Scientist: The target is a DUF4846 domain-containing protein from Flavobacteriales, possibly just one domain of it, and the design is a 90-residue minibinder.

Target: MKKIISGIVILITVSSCKSDKTSSKFNTENEHPKSSASENTVQINKAENTIRKRFSAPEGYQWVEEKSGSFGYFIENFKLKPYRSQILKYDETPIATQHLHEAVFDIDTGNKDLQQCADAVIRLRAEYLWTTGQSDKIMFHFTSGDVVSWNDYKNGIRAFVNGNSVNFRRTAGSDDSYENFRNYLDLIFNYAGTISLNKETQPVIKNADLKTGDLLIIPGSPGHVVFISGVCRNQKGEKLYLLSEGFTPAQSVHVLSNPFNRRISPWYNLDIDDPETKTARYIFKPTNFRQF

Starting design: MRVNADASVEISEEDLEQLFEMVESGFEIEDGEELEFEHGGDRALISYLRYDEEENSIFLLLRNPDPEAQQPVPVLIVRDEDGEYTVSSQ

In silico complex, binder last:
């Protein structure tokens, strides 16, 4: 079967051809003992419906509490769907691989293939500003560099995109309803992405500055973004992080598992200076750490 | 937006048979380790592998050994009751 994603061909085939058996297909020289997953001290509180309450910190660590009213506080207290909820695409069908997530955010994807990785972050940022009485601060850039504010949109300003130019005209009446806010966000989702989100954020260069709501961004077309959805810390000041994402095609926002360290999964040990930060979906570099 | 994916691999039925025999015997990849897979001179790395006995399925993460490759590819392999394989990815 042939799949094309963003101009790169993914070819995964099953062949009945007999291969040369003198060529080792799987190098098993490094045969390993059974997994140490029984040493994982993370408790999953299955009946709890927020990120902060669902996932305990590993033994020796404590959750880093975010300040009330902050974006980090909004994220760590975000509602979750029931334990073991599937990731659903925008058409309400499940994705093929349900093996890389630990929770699903209780937020809609919409019914169009729009709310993908960057858009999930934009959606959460916008909902945070909306629910905390900061709607006058809601604005995002198109990838073109043009800025569209909620204040302008709610007062009838609309964007007209002609090739590489954007023109703004007042063509609608005032409407400050949540439904119209969702129309505004759909406009942003159509023209914003990882490139514009990267330009709207600032680099994080010190591990001590990483916090809930911060991002790992690979800007591009295509690109990817994950966000920090929780932080815990031990007595030595060492931190572990929960990571969450939206994805392509547009699908449920979800908390990632950590397939690379089963002892602390779903927690990640992030080090900005590490040349490779392996996550369940993407490998990030030191320059990819960003914050609002 | 589309996710960047830069991996391509061909897996024969003989390779799948070997992989299932390995996991049925309790083979696991330790954290931070990778299992090398090679077919026709093309190399891929398996960085995570999980066998589900009830579904008779293997989930794995493939990546290109090129250090510039940034996206592991998730692959689900299901062996049905007739011994036929279905391979899918997201």

How does it sit?

Colleague: All structures and outcomes here are computed, so real binding may differ. The binder's strands, including Y48, F59 and L61, cover target H99, L100, P259 and F260. Binder E28 and D31 form salt bridges with target R262, while binder residues 70 to 72 follow the target loop around I283. The binder's first helix and third strand gather around target F26.

Scientist: Does Q70R help or hurt binding?

Colleague: It helps, in the prediction, and becomes the incumbent. Like glutamine, this loop arginine contacts target I218 and pairs backbones with I283. It also reaches target N288 with a hydrogen bond and lies against K285, despite their like charges. Longer reach may be the advantage, though the pose shifts too, and binder E34 gains a salt bridge to target K278.

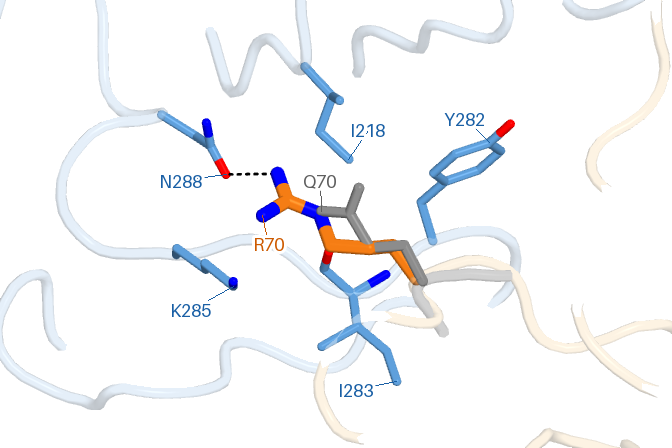
Q70R near target I218, I283, K285 and N288, with the old side chain gray, the new one orange and target residues blue. In every panel, a dashed line is a polar contact in that particular model; the description keeps to bonds found in a majority of the models.

Scientist: How would you classify A7S?

Colleague: As neutral for predicted affinity. The second strand loses its backbone hydrogen bond to target V9, while binder G32 gains one to target F260, perhaps compensating. The incumbent keeps alanine.

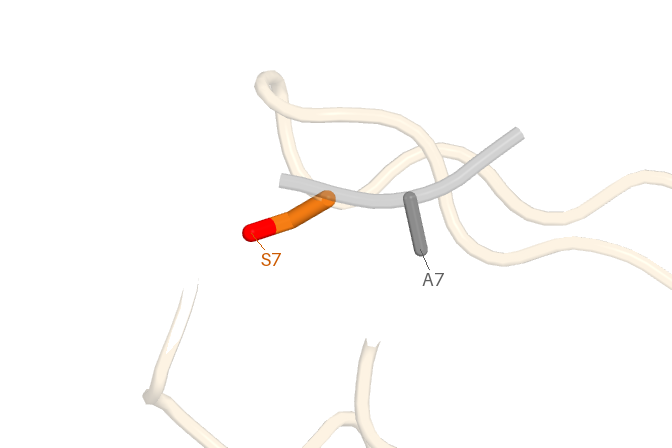
A7S, with the old binder laid onto the new pose and no target residue close enough to draw.

Scientist: Does binding survive R63Y intact?

Colleague: No, it is predicted to weaken, so arginine stays. Tyrosine removes a like charge near target K278 and rests against target F260 and I283, which sounds attractive. But the pose moves, and binder R70 loses its hold on target I218 and I283. That may outweigh the local gain.

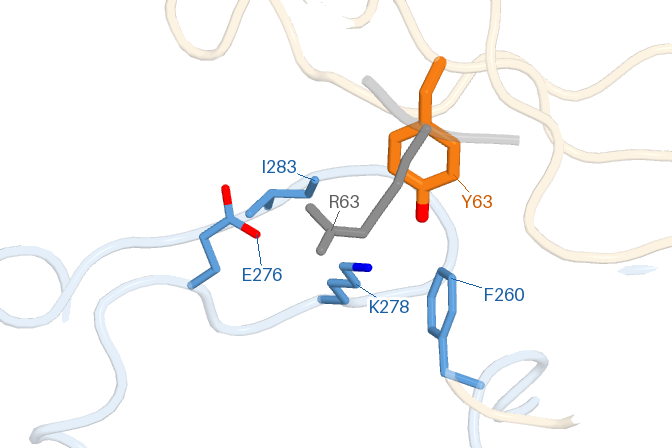
R63Y with target F260, E276, K278 and I283.

Scientist: Verdict on S88F?

Colleague: Computed to be neutral, and not kept. Serine in the last strand only grazes target A96, and the much larger ring does no more.

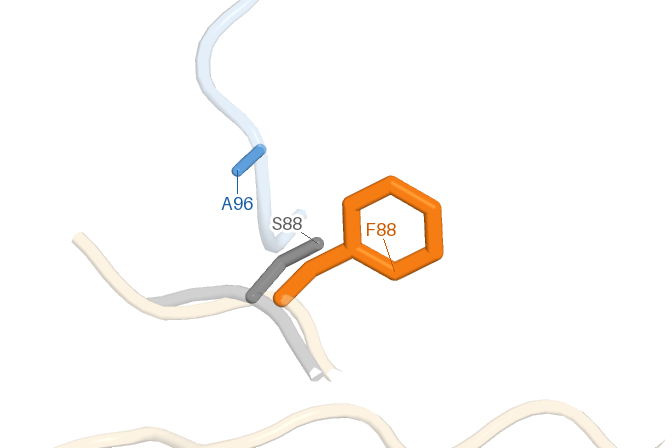
S88F beside target A96.

Scientist: Is the S89T mutant stronger or weaker than the incumbent?

Colleague: Neither, it is predicted to be about on par and is set aside. This tail residue swaps faint contact with target A96 and T97 for contact with I5, while backbone bonds to target V9 and N27 disappear elsewhere.

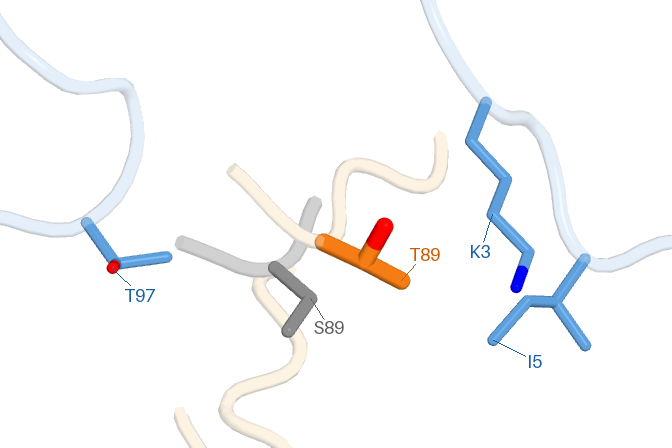
S89T with target K3, I5 and T97.

Scientist: Should I expect Y48Q to leave binding intact?

Colleague: Expect a change for the worse, so tyrosine stays. Both side chains reach from the fourth strand to target P259, but an aromatic face probably suits the proline ring better than a polar amide does. A new hydrogen bond from binder R50 to the backbone of target H99 does not rescue it.

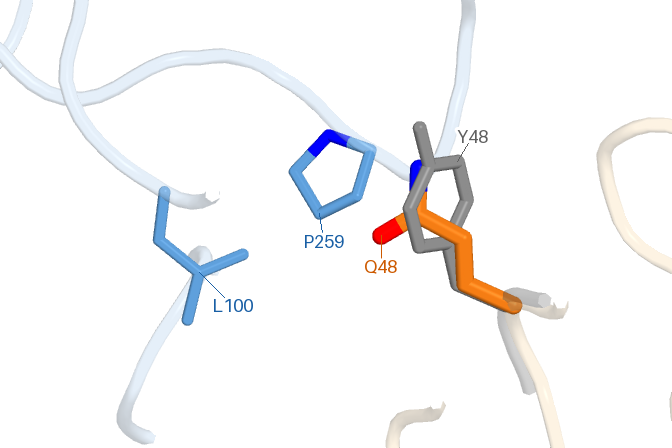
Y48Q near target L100 and P259.

Scientist: Does E14Q help or hurt?

Colleague: Neither, by prediction, and it is dropped. The helix glutamate only skims target K18 and S19, and glutamine finds no lasting partner, so the charge seems dispensable.

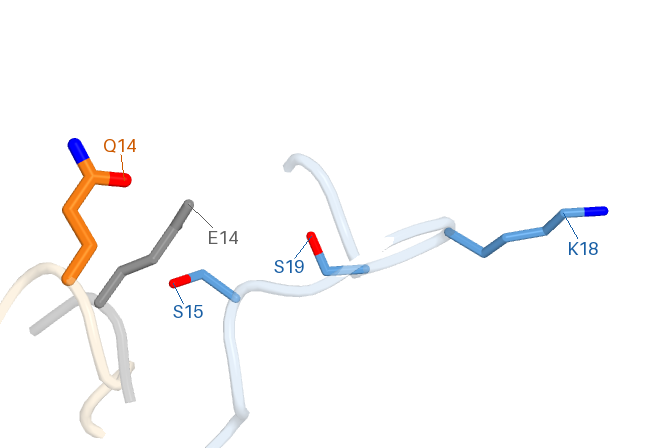
E14Q with target S15, K18 and S19.

Scientist: Which class does R2K fall into?

Colleague: Neutral in the model, so R2 stays. In the incumbent, this first-strand arginine just brushes target S221. Lysine keeps the charge and makes no steady contact.

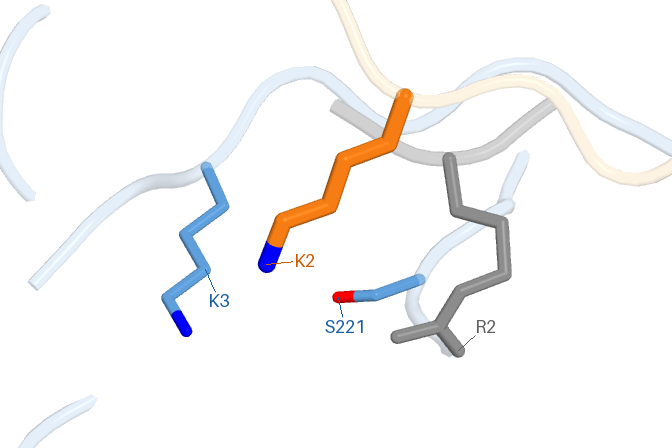
R2K near target K3 and S221.

Scientist: Does binding come through M22I/E68W/Q71G/S89D intact?

Colleague: No, predicted binding weakens, and all four are discarded. Tryptophan forfeits E68's salt bridge to target K285, and glycine gives up Q71's hydrogen bond and close contact with target Y282. Binder I22 still meets target F26 and adds T28, while binder D89 has no partner. The losses in the 68 to 71 loop are plausible causes, but no change is isolated.

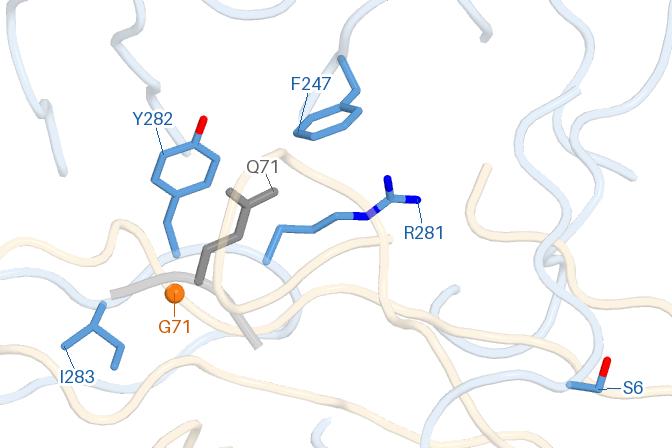
Q71G with target S6, F247, R281, Y282 and I283.

Scientist: What is the verdict on P72I?

Colleague: Strongly beneficial in the prediction, making Q70R/P72I the incumbent. Proline, in the sixth strand, lies against target R281, Y282 and I283 but has no backbone NH to donate. Isoleucine has one, and forms a backbone hydrogen bond with R281. It leaves Y282 and reaches target F260, K278 and A280. Strand pairing and fuller packing probably both contribute. In the shifted pose, binder R63 also forms a salt bridge with target E276.

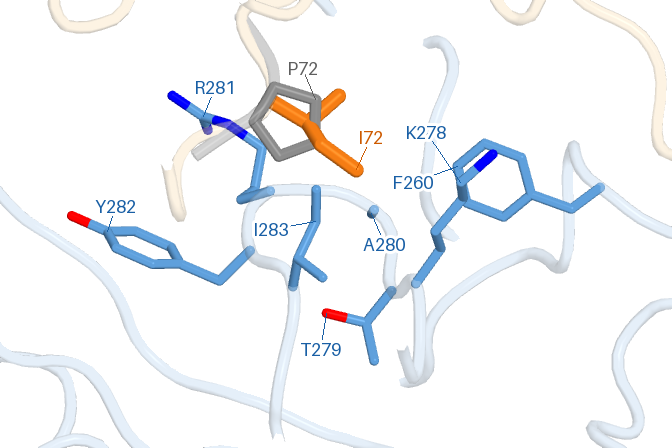
P72I among target F260, K278, A280, R281 and I283.

Scientist: Is R2E/F27E/D31E/E34L stronger or weaker than that incumbent?

Colleague: Weaker, as modelled, and none is kept. Binder E31 remains against target F260 to R262 but lacks aspartate's salt bridge to R262, and binder E28 loses its bridge too. Leucine at 34 cannot pair with target K278. Binder E27 loses phenylalanine's contact with target E31, while binder E2 picks up target C117 and T194. Lost charge pairing may explain the decline, though the changes cannot be separated.

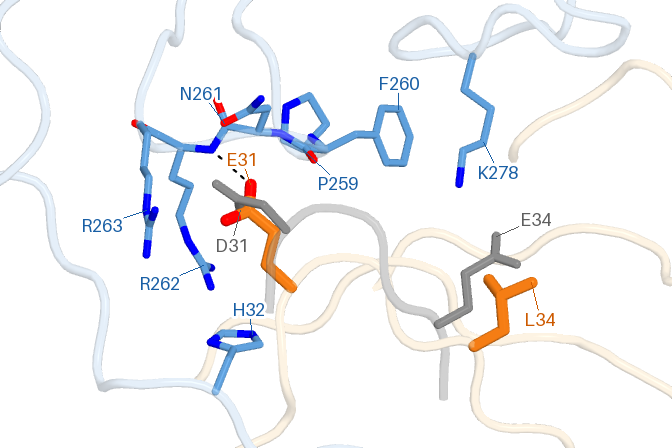
D31E and E34L with target F260, N261, R262 and K278.

Scientist: Should I expect G40N to alter binding?

Colleague: It should leave predicted binding intact. Neither residue in this loop holds steady contact with the target, and glycine stays.

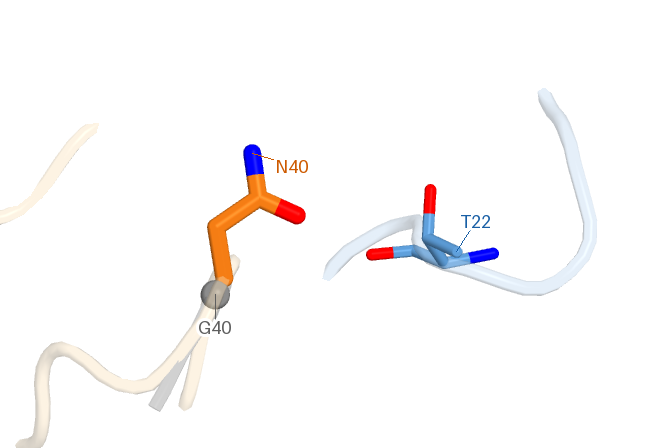
G40N near target T22.

Scientist: Does Q71P help or hurt?

Colleague: Neither, computationally, so glutamine remains. Proline still leans on target Y282 but makes no hydrogen bond to it, suggesting that this bond is dispensable here.

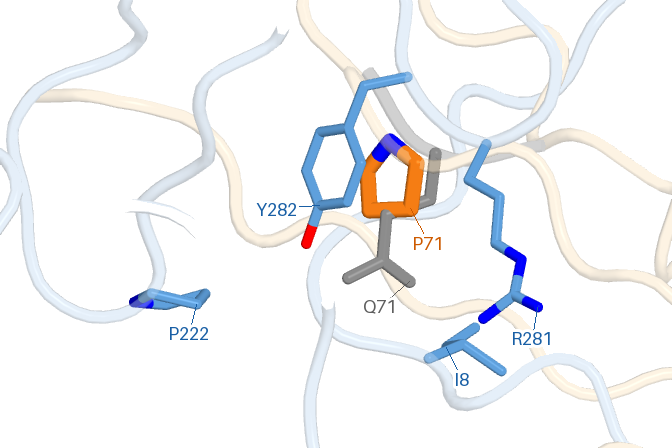
Q71P with target I8, P222, R281 and Y282.

Scientist: How do you classify S47L/F59L/D82E/S89T?

Colleague: As enhancing predicted affinity, and all four join the incumbent. Position 47 moves from target F260 to K278, whose long aliphatic stem can suit leucine. Binder L59 keeps target H99 and L100 but lets go of T97. Binder residues 82 and 89 have no steady contact before or after, and S89T alone was neutral earlier. The leucines are the likelier contributors, but the pose is different and neither is tested alone.

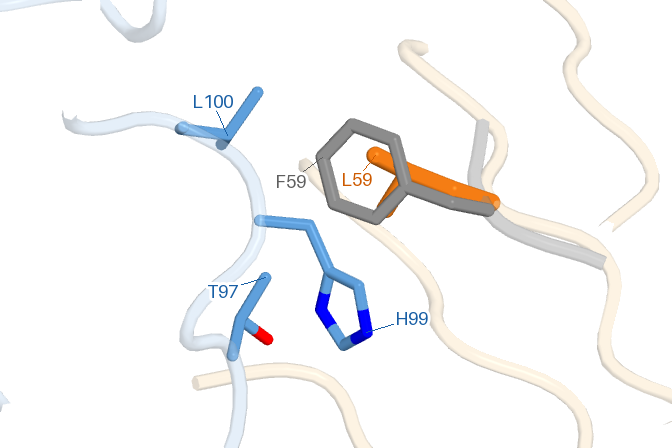
F59L with target T97, H99 and L100, the old binder laid onto the new pose.

Scientist: Does binding survive I72F intact?

Colleague: No, it weakens in the model, so isoleucine stays. Phenylalanine keeps the backbone bond to target R281 and most of the same neighbours, but loses target A280. An available NH therefore seems insufficient, and the compact branched side chain probably fits better than a ring.

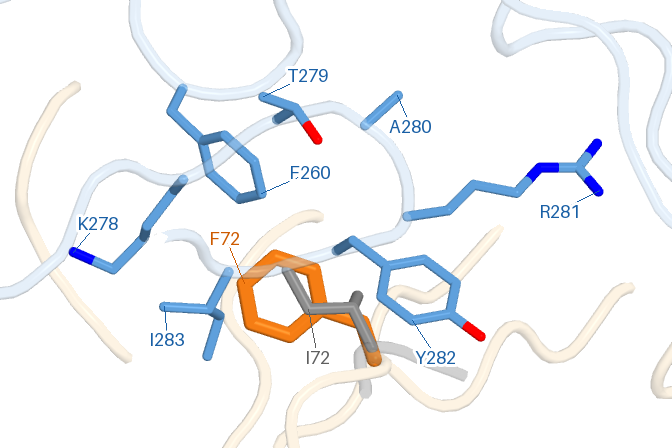
I72F among target F260, K278, A280, R281 and I283.

Scientist: And the verdict on I29L?

Colleague: Predicted neutral, and not adopted. The loop's backbone hydrogen bond from this position to target R262 fades to a glancing contact, without evident cost.

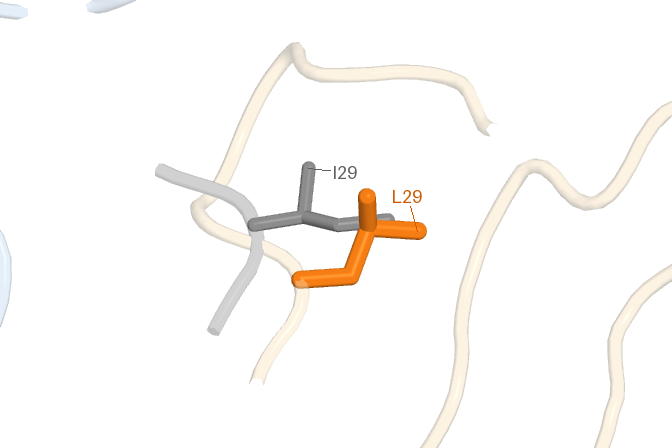
I29L, with no target residue close enough to draw.

Scientist: Which design comes out best overall?

Colleague: S47L/F59L/Q70R/P72I/D82E/S89T, predicted to bind far better than the start, with a confidently modelled interface.

Final design: MRVNADASVEISEEDLEQLFEMVESGFEIEDGEELEFEHGGDRALILYLRYDEEENSILLLLRNPDPEARQIVPVLIVRDEEGEYTVSTQ

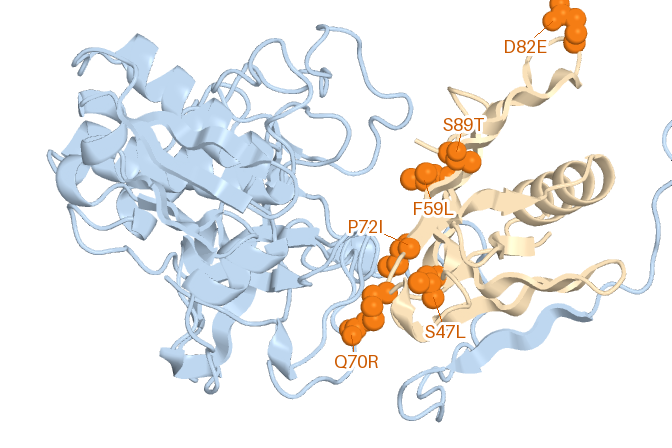
The final complex, with the target pale blue, the binder pale orange and the changed side chains as orange spheres.

Scientist: So what does this target want from a binder?

Colleague: The predictions favor a strand that pairs with the target backbone at R281 and I283. Binder position 72 does best with isoleucine, offering a free NH and a branched side chain beside target F260 and A280, and position 70 favors arginine over glutamine. The target's H99, L100, P259 and F260 patch suits tyrosine at binder 48 and nonpolar residues such as leucine at 59 and 61.

Around that core, the favored design pairs binder E28 and D31 with target R262, binder E34 with target K278, and binder R63 with target E276. The predictions argue against proline or phenylalanine at 72, tyrosine at 63, glutamine at 48, and combined changes that strip salt bridges. Single changes at peripheral binder positions such as 2, 14, 40 and 88 make little predicted difference.